Scientist: The target is a YdhG-like domain-containing protein from Bacteroidota: MNNRHQWRFNVSQRLMEPGTKAFLEFVRKILIPLPGVTEKMCYNTPAFYVNKKIFCRLREDCETFVVQSIERDKWMEAAPLIFYITDHYLNTDYILVDLKTVSPDDLKSLLLTAWRNRAPKKLLEGYERLTQ

The starting minibinder is: MSKESLEFVREQTRSLQEQFEKAGGKVGEPQYELASLFKKAVEEAYKKANKKDQKILLKYLKQLEPLLKKAWKSIWAQAKAAKQ

Computed backbone of the complex, before any changes:
Amino acid sequence: MNNRHQWRFNVSQRLMEPGTKAFLEFVRKILIPLPGVTEKMCYNTPAFYVNKKIFCRLREDCETFVVQSIERDKWMEAAPLIFYITDHYLNTDYILVDLKTVSPDDLKSLLLTAWRNRAPKKLLEGYERLTQ
Amino acid sequence: MSKESLEFVREQTRSLQEQFEKAGGKVGEPQYELASLFKKAVEEAYKKANKKDQKILLKYLKQLEPLLKKAWKSIWAQAKAAKQ
Repeated sequence: MNNRHQWRFNVSQRLMEPGTKAFLEFVRKILIPLPGVTEKMCYNTPAFYVNKKIFCRLREDCETFVVQSIERDKWMEAAPLIFYITDHYLNTDYILVDLKTVSPDDLKSLLLTAWRNRAPKKLLEGYERLTQ
Repeated sequence: MSKESLEFVREQTRSLQEQFEKAGGKVGEPQYELASLFKKAVEEAYKKANKKDQKILLKYLKQLEPLLKKAWKSIWAQAKAAKQ
């Protein structure tokens, strides 16, 4: 078995770990009920889309979530050990979130904002009309 | 379970304890829900684990149980206060 096969096997095994499972279930309870949201595997981890646009995914380490955030500088300024970027994400609007230490309230807020930012305008208008 | 997996369980248990302490006993519903899901996932891992790992996971389950109990009481108290 080469290193690529062992790496993919390790990701599959990590997806089954209790902490990762708990966070994924938490995220699914927030996102799946939202209009237009689907979950698909992206590389070897779950990713969430609204109307074909990805807005967050679990990173292959299974300890980091990648979330679209136009306000990422604010998050990184407030808690840089939890919310950060690497060079790969420098020219994007994504932020990395450490799942081991993030507050569930902060994660929920970040996820809902990402969905709003990526959702088509007509979908948001319909949603807001139904929730009044 | 791998050493890394048990370390994640340890770190997440400690993080949840610290978050509850910082809240001063006023735990929100998202924090309670994640903690509940985590305890359930640790229980499922415990059922499948060998005896060595079961001893370790049981230690964490014993730490999570009173945390959830306090968190539930806090949520219930907040709900009653909001109705007044």

Colleague: All structures and mutation effects here come from computed predictions, not measurements.

Scientist: What does Gln31Phe + Ala41Phe do in the binder's second helix?

Colleague: Gln31 rests on the target's Pro104, and Ala41 on its Pro18. The pair gives a large predicted loss, so the start remains the working design. No reliable pose emerges. Phenylalanine may be too bulky for alanine's space, but this step cannot separate the mutations.

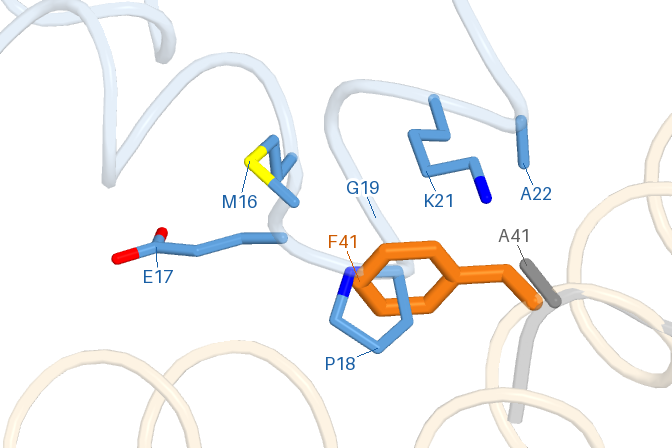
Ala41Phe overlaid on the earlier pose near target Pro18, Lys21 and Ala22, with the old side chain gray, the new one orange and target residues blue. Only one of the repeated predictions is pictured each time, with dashes for its possible hydrogen bonds; the discussion ignores those that don't recur across predictions.

Scientist: And Leu37His, on the same helix?

Colleague: Leu37 lies against Ala22, Glu25, Phe26 and Lys29 of a target helix. Predicted binding is much weaker, so leucine stays. The variant cannot be placed with confidence. A polar ring probably substitutes poorly for leucine against Phe26 and the carbon portions of the neighboring side chains.

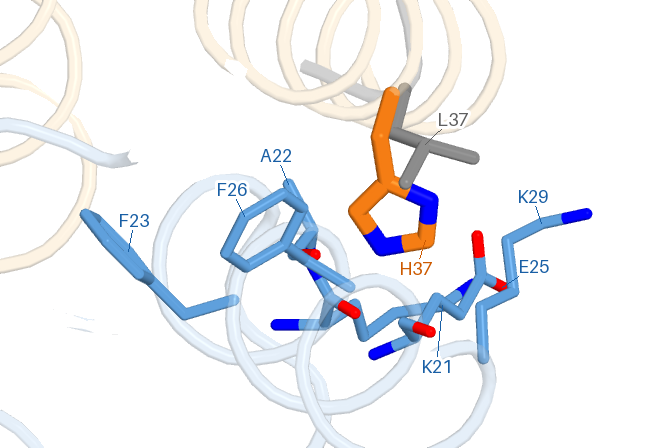
Leu37His overlaid on the earlier pose beside target Ala22, Glu25, Phe26 and Lys29.

Scientist: What about Ser15Ile + Pro30Ser?

Colleague: Ser15, in the first helix, hydrogen-bonds to the backbone of target Lys100. Pro30, in the second, touches target Phe26, Pro104 and Asp105. The predicted gain is large, and this becomes the working design. Ile15 trades the hydrogen bond for packing against Lys100, while Ser30 keeps proline's partners and hydrogen-bonds to Asp105. Binder Gln19 also bonds to the backbone of target Thr101. The nonpolar packing, the new bonds or both could be responsible.

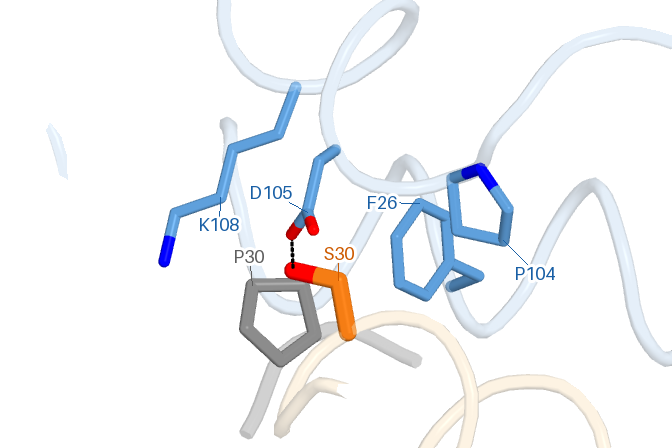
Pro30Ser with target Phe26, Pro104 and Asp105.

Scientist: How does Gln31Phe + Leu34Trp fare?

Colleague: Both second-helix residues touch target Pro104, and Leu34 also meets target Ala22, Phe23 and Phe26. The calculation strongly disfavors the pair, which is dropped. Trp34 keeps leucine's partners, but Phe31 only grazes Pro104. Binder Phe8 loses target Glu17, and binder Gln12 loses target Phe23. Tryptophan's double ring may wedge the surfaces apart, though its effect is not isolated.

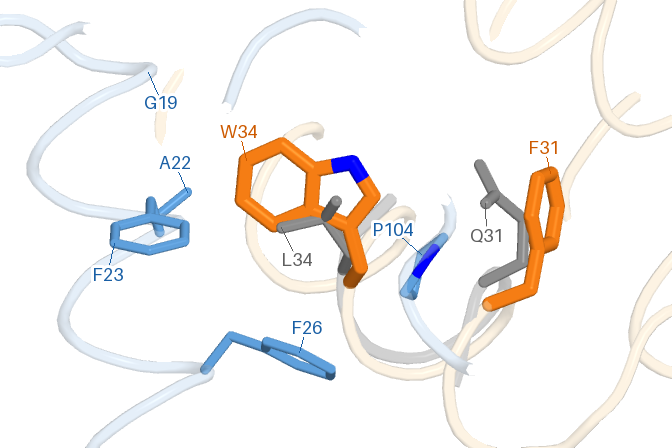
Gln31Phe + Leu34Trp with target Ala22, Phe23, Phe26 and Pro104.

Scientist: What happens with Phe8Leu in the first helix?

Colleague: Phe8 contacts target Glu17, Gly19 and Lys100. Leucine outperforms it in silico and joins the working design. Leu8 keeps only Glu17, but binder Gln12 now hydrogen-bonds to the backbone of target Lys100, and binder Ile15 reaches target Thr101. The smaller side chain may let the helix settle against that target loop.

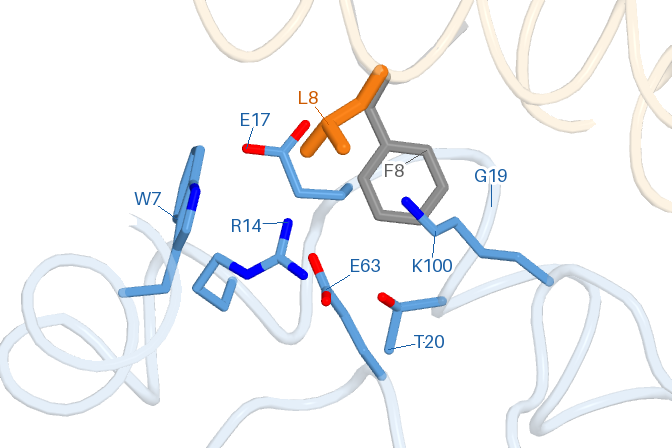
Phe8Leu with target Glu17, Gly19 and Lys100.

Scientist: And Phe38Tyr in the second helix?

Colleague: Phe38 covers target Pro18, Gly19 and Ala22. The predicted effect is neutral, so phenylalanine stays. Tyrosine covers the same residues, suggesting that the ring does the work and the hydroxyl adds little.

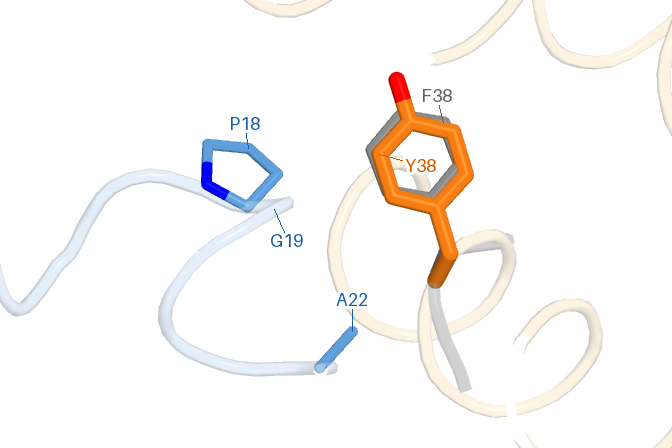
Phe38Tyr with target Pro18, Gly19 and Ala22.

Scientist: What about Ser5His + Phe38His?

Colleague: Ser5, in the first helix, hydrogen-bonds to target Glu17, while Phe38 covers the patch just described. This step brings a large predicted loss and is set aside. His5 touches target Trp7 and Glu17 and bonds to the backbone of target Gln13, but His38 only brushes target Gly19 and Ala22. Binder Gln12, Ile15 and Leu34 also lose contacts. A smaller, more polar ring probably covers the patch poorly, although His5 may contribute.

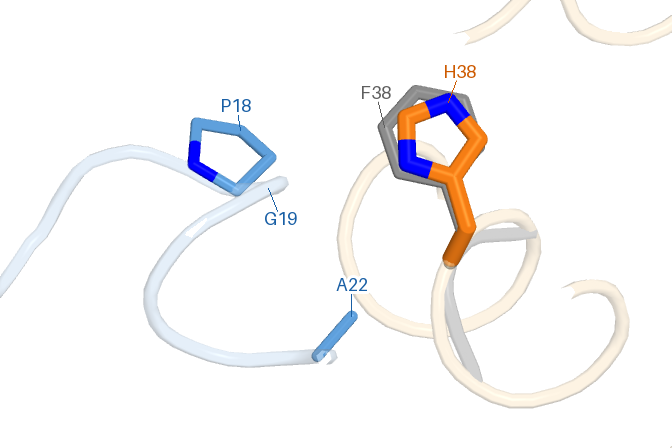
Phe38His with target Pro18, Gly19 and Ala22.

Scientist: What does Val9Phe do?

Colleague: Val9 sits in the first helix against target Pro18. Phenylalanine underperforms badly in silico, so valine stays. Phe9 still touches Pro18, but binder Leu8 and Leu34 lose target Glu17 and Ala22, respectively, and binder Gln12 loses its hydrogen bond. The extra bulk likely shifts the binder.

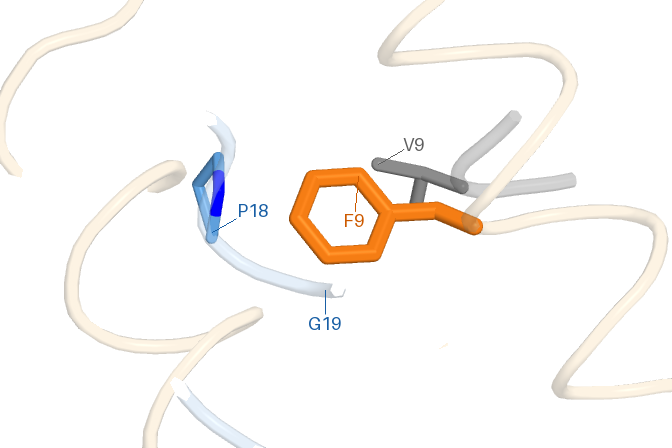
Val9Phe with target Pro18 and Gly19.

Scientist: How about Glu4Gln + Leu37Val?

Colleague: Glu4, early in the first helix, scarcely reaches target Trp7, while Leu37 spans target Ala22, Glu25, Phe26 and Lys29. Predicted binding is weaker, and neither mutation is kept. Gln4 makes no lasting contact, and Val37 loses Phe26 and Lys29, though binder Glu33 forms a salt bridge with that lysine. Valine's shorter reach seems the likelier cause.

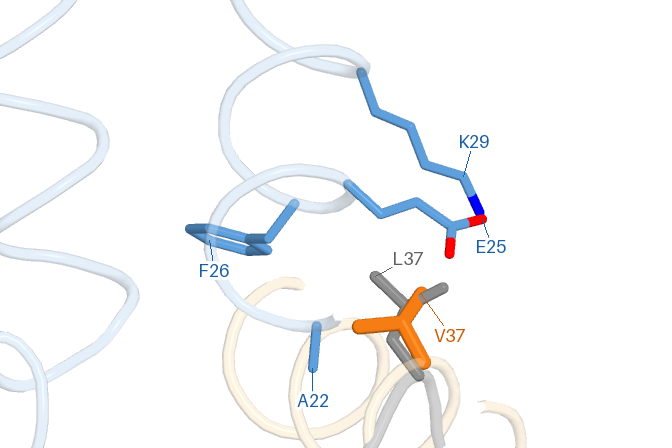
Leu37Val with target Ala22, Glu25, Phe26 and Lys29.

Scientist: And Leu8Lys + Tyr60Phe?

Colleague: Leu8 touches target Glu17, and Tyr60, in the third helix, has no regular target partner. Predicted binding is about the same, so the working design stands. Lys8 keeps Glu17 and adds a salt bridge to target Glu63, while Phe60 stays off the interface. The cost of drawing the charges out of water may offset their attraction.

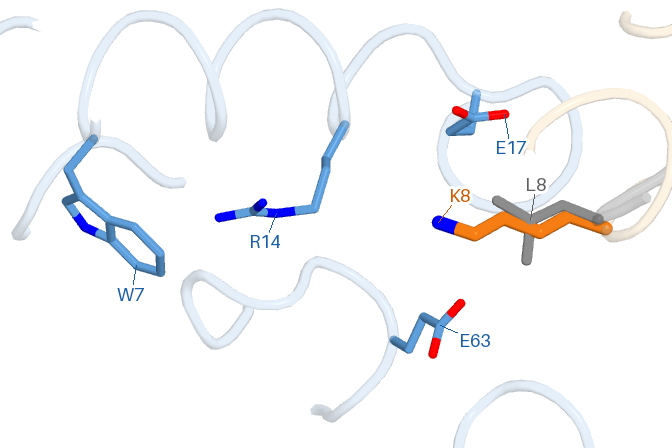
Leu8Lys with target Glu17 and Glu63.

Scientist: What comes of Glu11Tyr + Ala45Ser?

Colleague: Glu11, in the first helix, grazes target Lys100, and Ala45, in the second, grazes target Pro18. The calculation shows no real preference, so neither mutation is adopted. Tyr11 leans on Lys100, while Ser45 still hardly meets Pro18. Both positions may be too peripheral for these changes to matter.

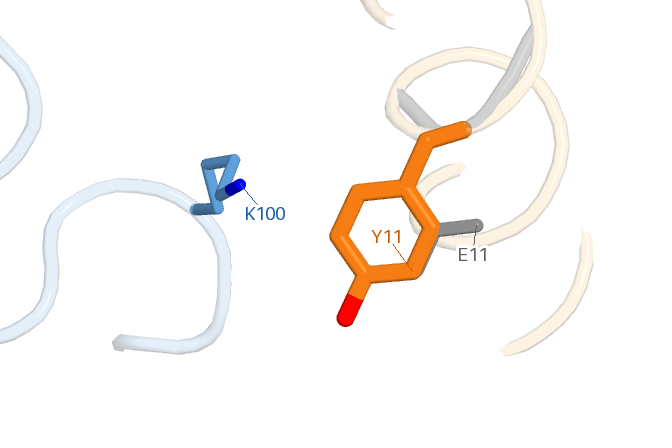
Glu11Tyr with target Lys100.

Scientist: What about Leu34Ala?

Colleague: Leu34 nestles among target Ala22, Phe23, Phe26 and Pro104. The predicted effect is strongly negative, and leucine is retained. There is no dependable pose to inspect, but a lone methyl group presumably leaves this hydrophobic site underfilled.

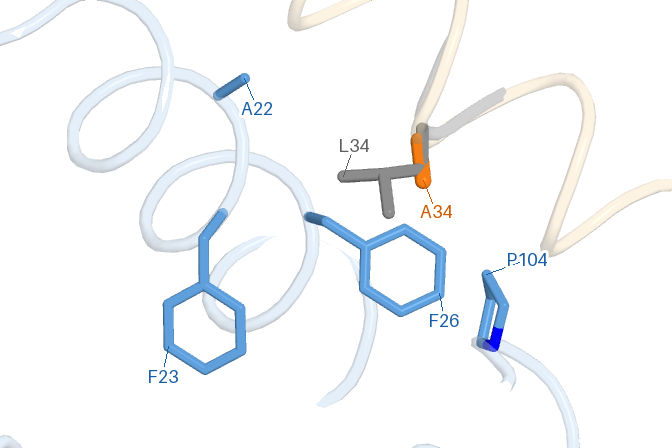
Leu34Ala overlaid on the earlier pose among target Ala22, Phe23, Phe26 and Pro104.

Scientist: And Gln12Asp in the first helix?

Colleague: Gln12 hydrogen-bonds to the backbone of target Lys100. The variant performs comparably in silico, so glutamine stays. Asp12 instead forms a salt bridge with that lysine, while binder Ile15 and Gln19 lose target Thr101. The gain and losses plausibly cancel.

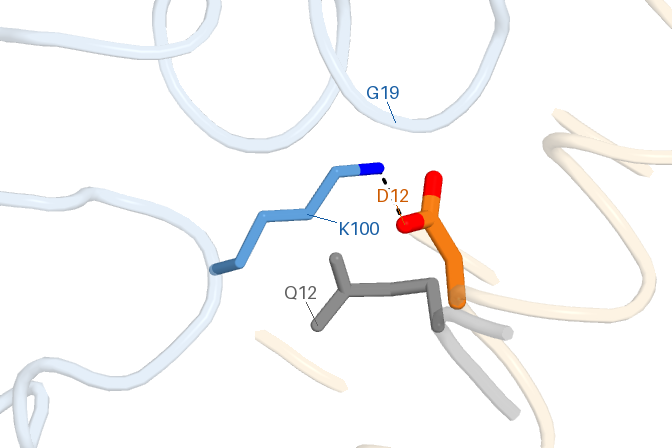
Gln12Asp with target Gly19 and Lys100.

Scientist: How does Leu8Val + Leu34His fare?

Colleague: Leu8 meets target Glu17, and Leu34 fills the site around target Phe23 and Phe26. Predicted binding is far weaker, so both leucines remain. The pose becomes uncertain. Polar histidine in a hydrophobic site is a reasonable suspect, though Val8 could share the blame.

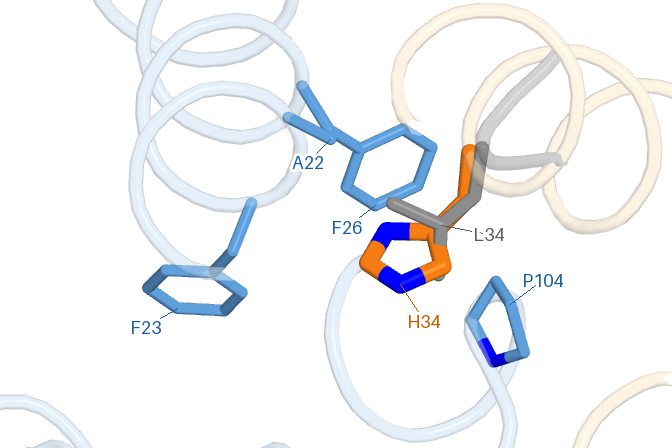
Leu34His overlaid on the earlier pose among target Ala22, Phe23, Phe26 and Pro104.

Scientist: What does Glu4Met + Ser30Leu do?

Colleague: Glu4 skims target Trp7. Ser30 touches target Phe26 and Pro104 and hydrogen-bonds to target Asp105. A large predicted loss rules the pair out, and no trustworthy pose results. Leucine cannot make serine's side-chain bond and may crowd a spot that accommodates serine or proline, although Met4's part is unresolved.

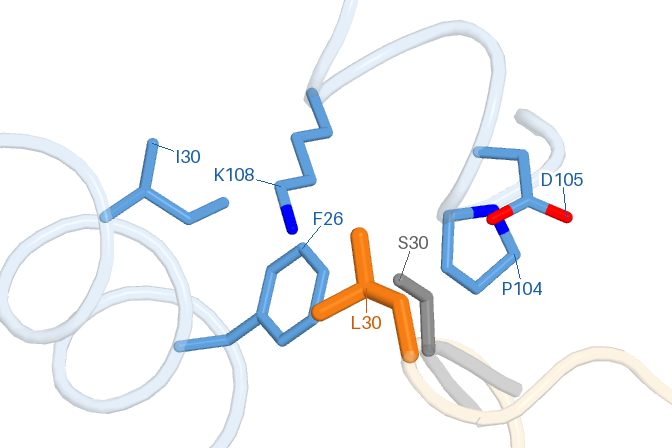
Ser30Leu overlaid on the earlier pose near target Phe26, Pro104 and Asp105.

Scientist: And Leu37Met + Ala45Gln?

Colleague: Leu37 lies along the target helix from Ala22 to Lys29, and Ala45 just reaches target Pro18. The pair is heavily disfavored by the calculation and is discarded. Met37 loses Lys29, which pairs with binder Glu33. Gln45 presses on Pro18, and binder Ile15 loses target Thr101. Leucine's branched shape may fit better than flexible methionine, but these modest shifts do not fully explain so large a loss.

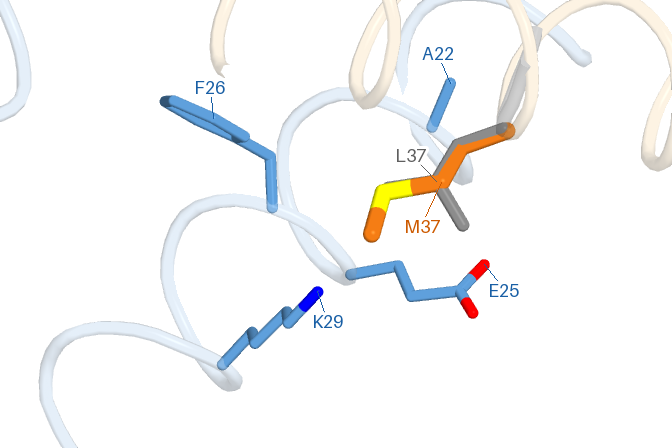
Leu37Met with target Ala22, Glu25, Phe26 and Lys29.

Scientist: What about Gln31Phe + Trp72Lys?

Colleague: Gln31 rests on target Pro104, while Trp72, in the third helix, has no consistent target contact. The predicted effect is positive, and both mutations enter the working design. Phe31 lies against Pro104, Lys72 stays off the interface, and binder Gln19 adds a hydrogen bond to the backbone of target Val102. Aromatic rings often suit proline, but an indirect effect of Lys72 is also possible. The earlier losses with Gln31Phe may therefore reflect its companions, Ala41Phe and Leu34Trp.

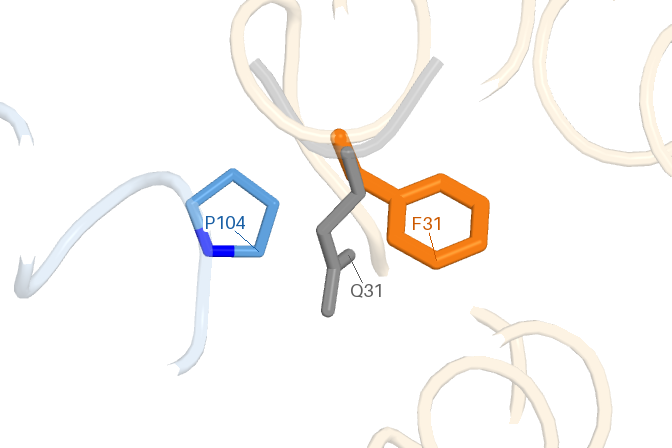
Gln31Phe with target Pro104.

Scientist: And Gln12Tyr + Leu34Tyr?

Colleague: Gln12 touches target Phe23 and Lys100, bonding to the latter's backbone, and Leu34 occupies its hydrophobic site. Predicted binding hardly changes, so the working design stands. Tyr34 keeps all of leucine's partners. Tyr12 meets target Gly19 and Lys100 without the bond, and binder Leu8 loses target Glu17. Tyrosine's ring apparently fits at position 34, at least alongside Tyr12.

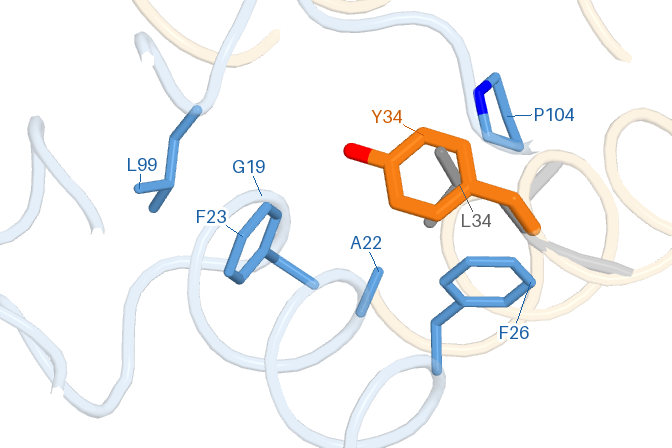
Leu34Tyr with target Ala22, Phe23, Phe26 and Pro104.

Scientist: Which design is best overall?

Colleague: The one carrying Phe8Leu + Ser15Ile + Pro30Ser + Gln31Phe + Trp72Lys, which has a confidently modelled interface and far stronger predicted binding than the start: MSKESLELVREQTRILQEQFEKAGGKVGESFYELASLFKKAVEEAYKKANKKDQKILLKYLKQLEPLLKKAKKSIWAQAKAAKQ

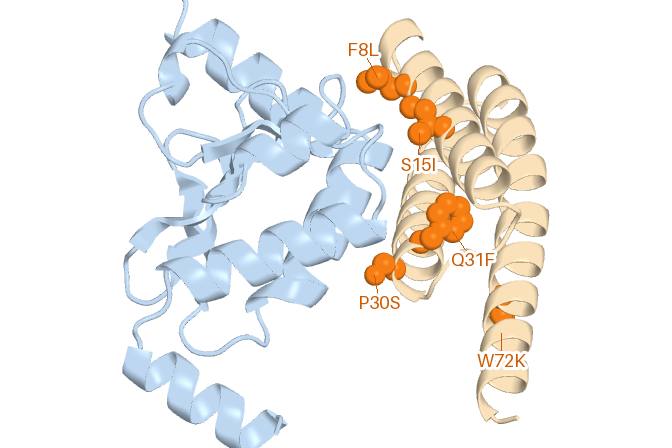
The final complex, with the target pale blue, the binder pale orange and side chains that differ from the start as orange spheres.

Scientist: What does this target want from a binder?

Colleague: The predictions favor a closely fitted nonpolar face on the binder's second helix. That means leucine at 37 against target Phe26, leucine or possibly tyrosine at 34 among target Phe23, Phe26 and Pro104, and phenylalanine or tyrosine at 38 over target Pro18 and Gly19.

Around that core, the favored design has Ser30 bonding to target Asp105, Phe31 on target Pro104 and Ile15 on target Lys100, though each arrives in a pair of mutations. Binder Gln12 and Gln19 hold the target backbone from Lys100 to Val102, and position 8 takes leucine or apparently lysine.

The predictions argue against alanine at binder position 34, histidine at 37 and phenylalanine at 9. Paired mutations also caution against histidine at 34 or 38, tryptophan at 34, valine or methionine at 37, and bulk at 30 or 41. Extra salt bridges at the rim bring no evident predicted gain, so the fit of the core comes first.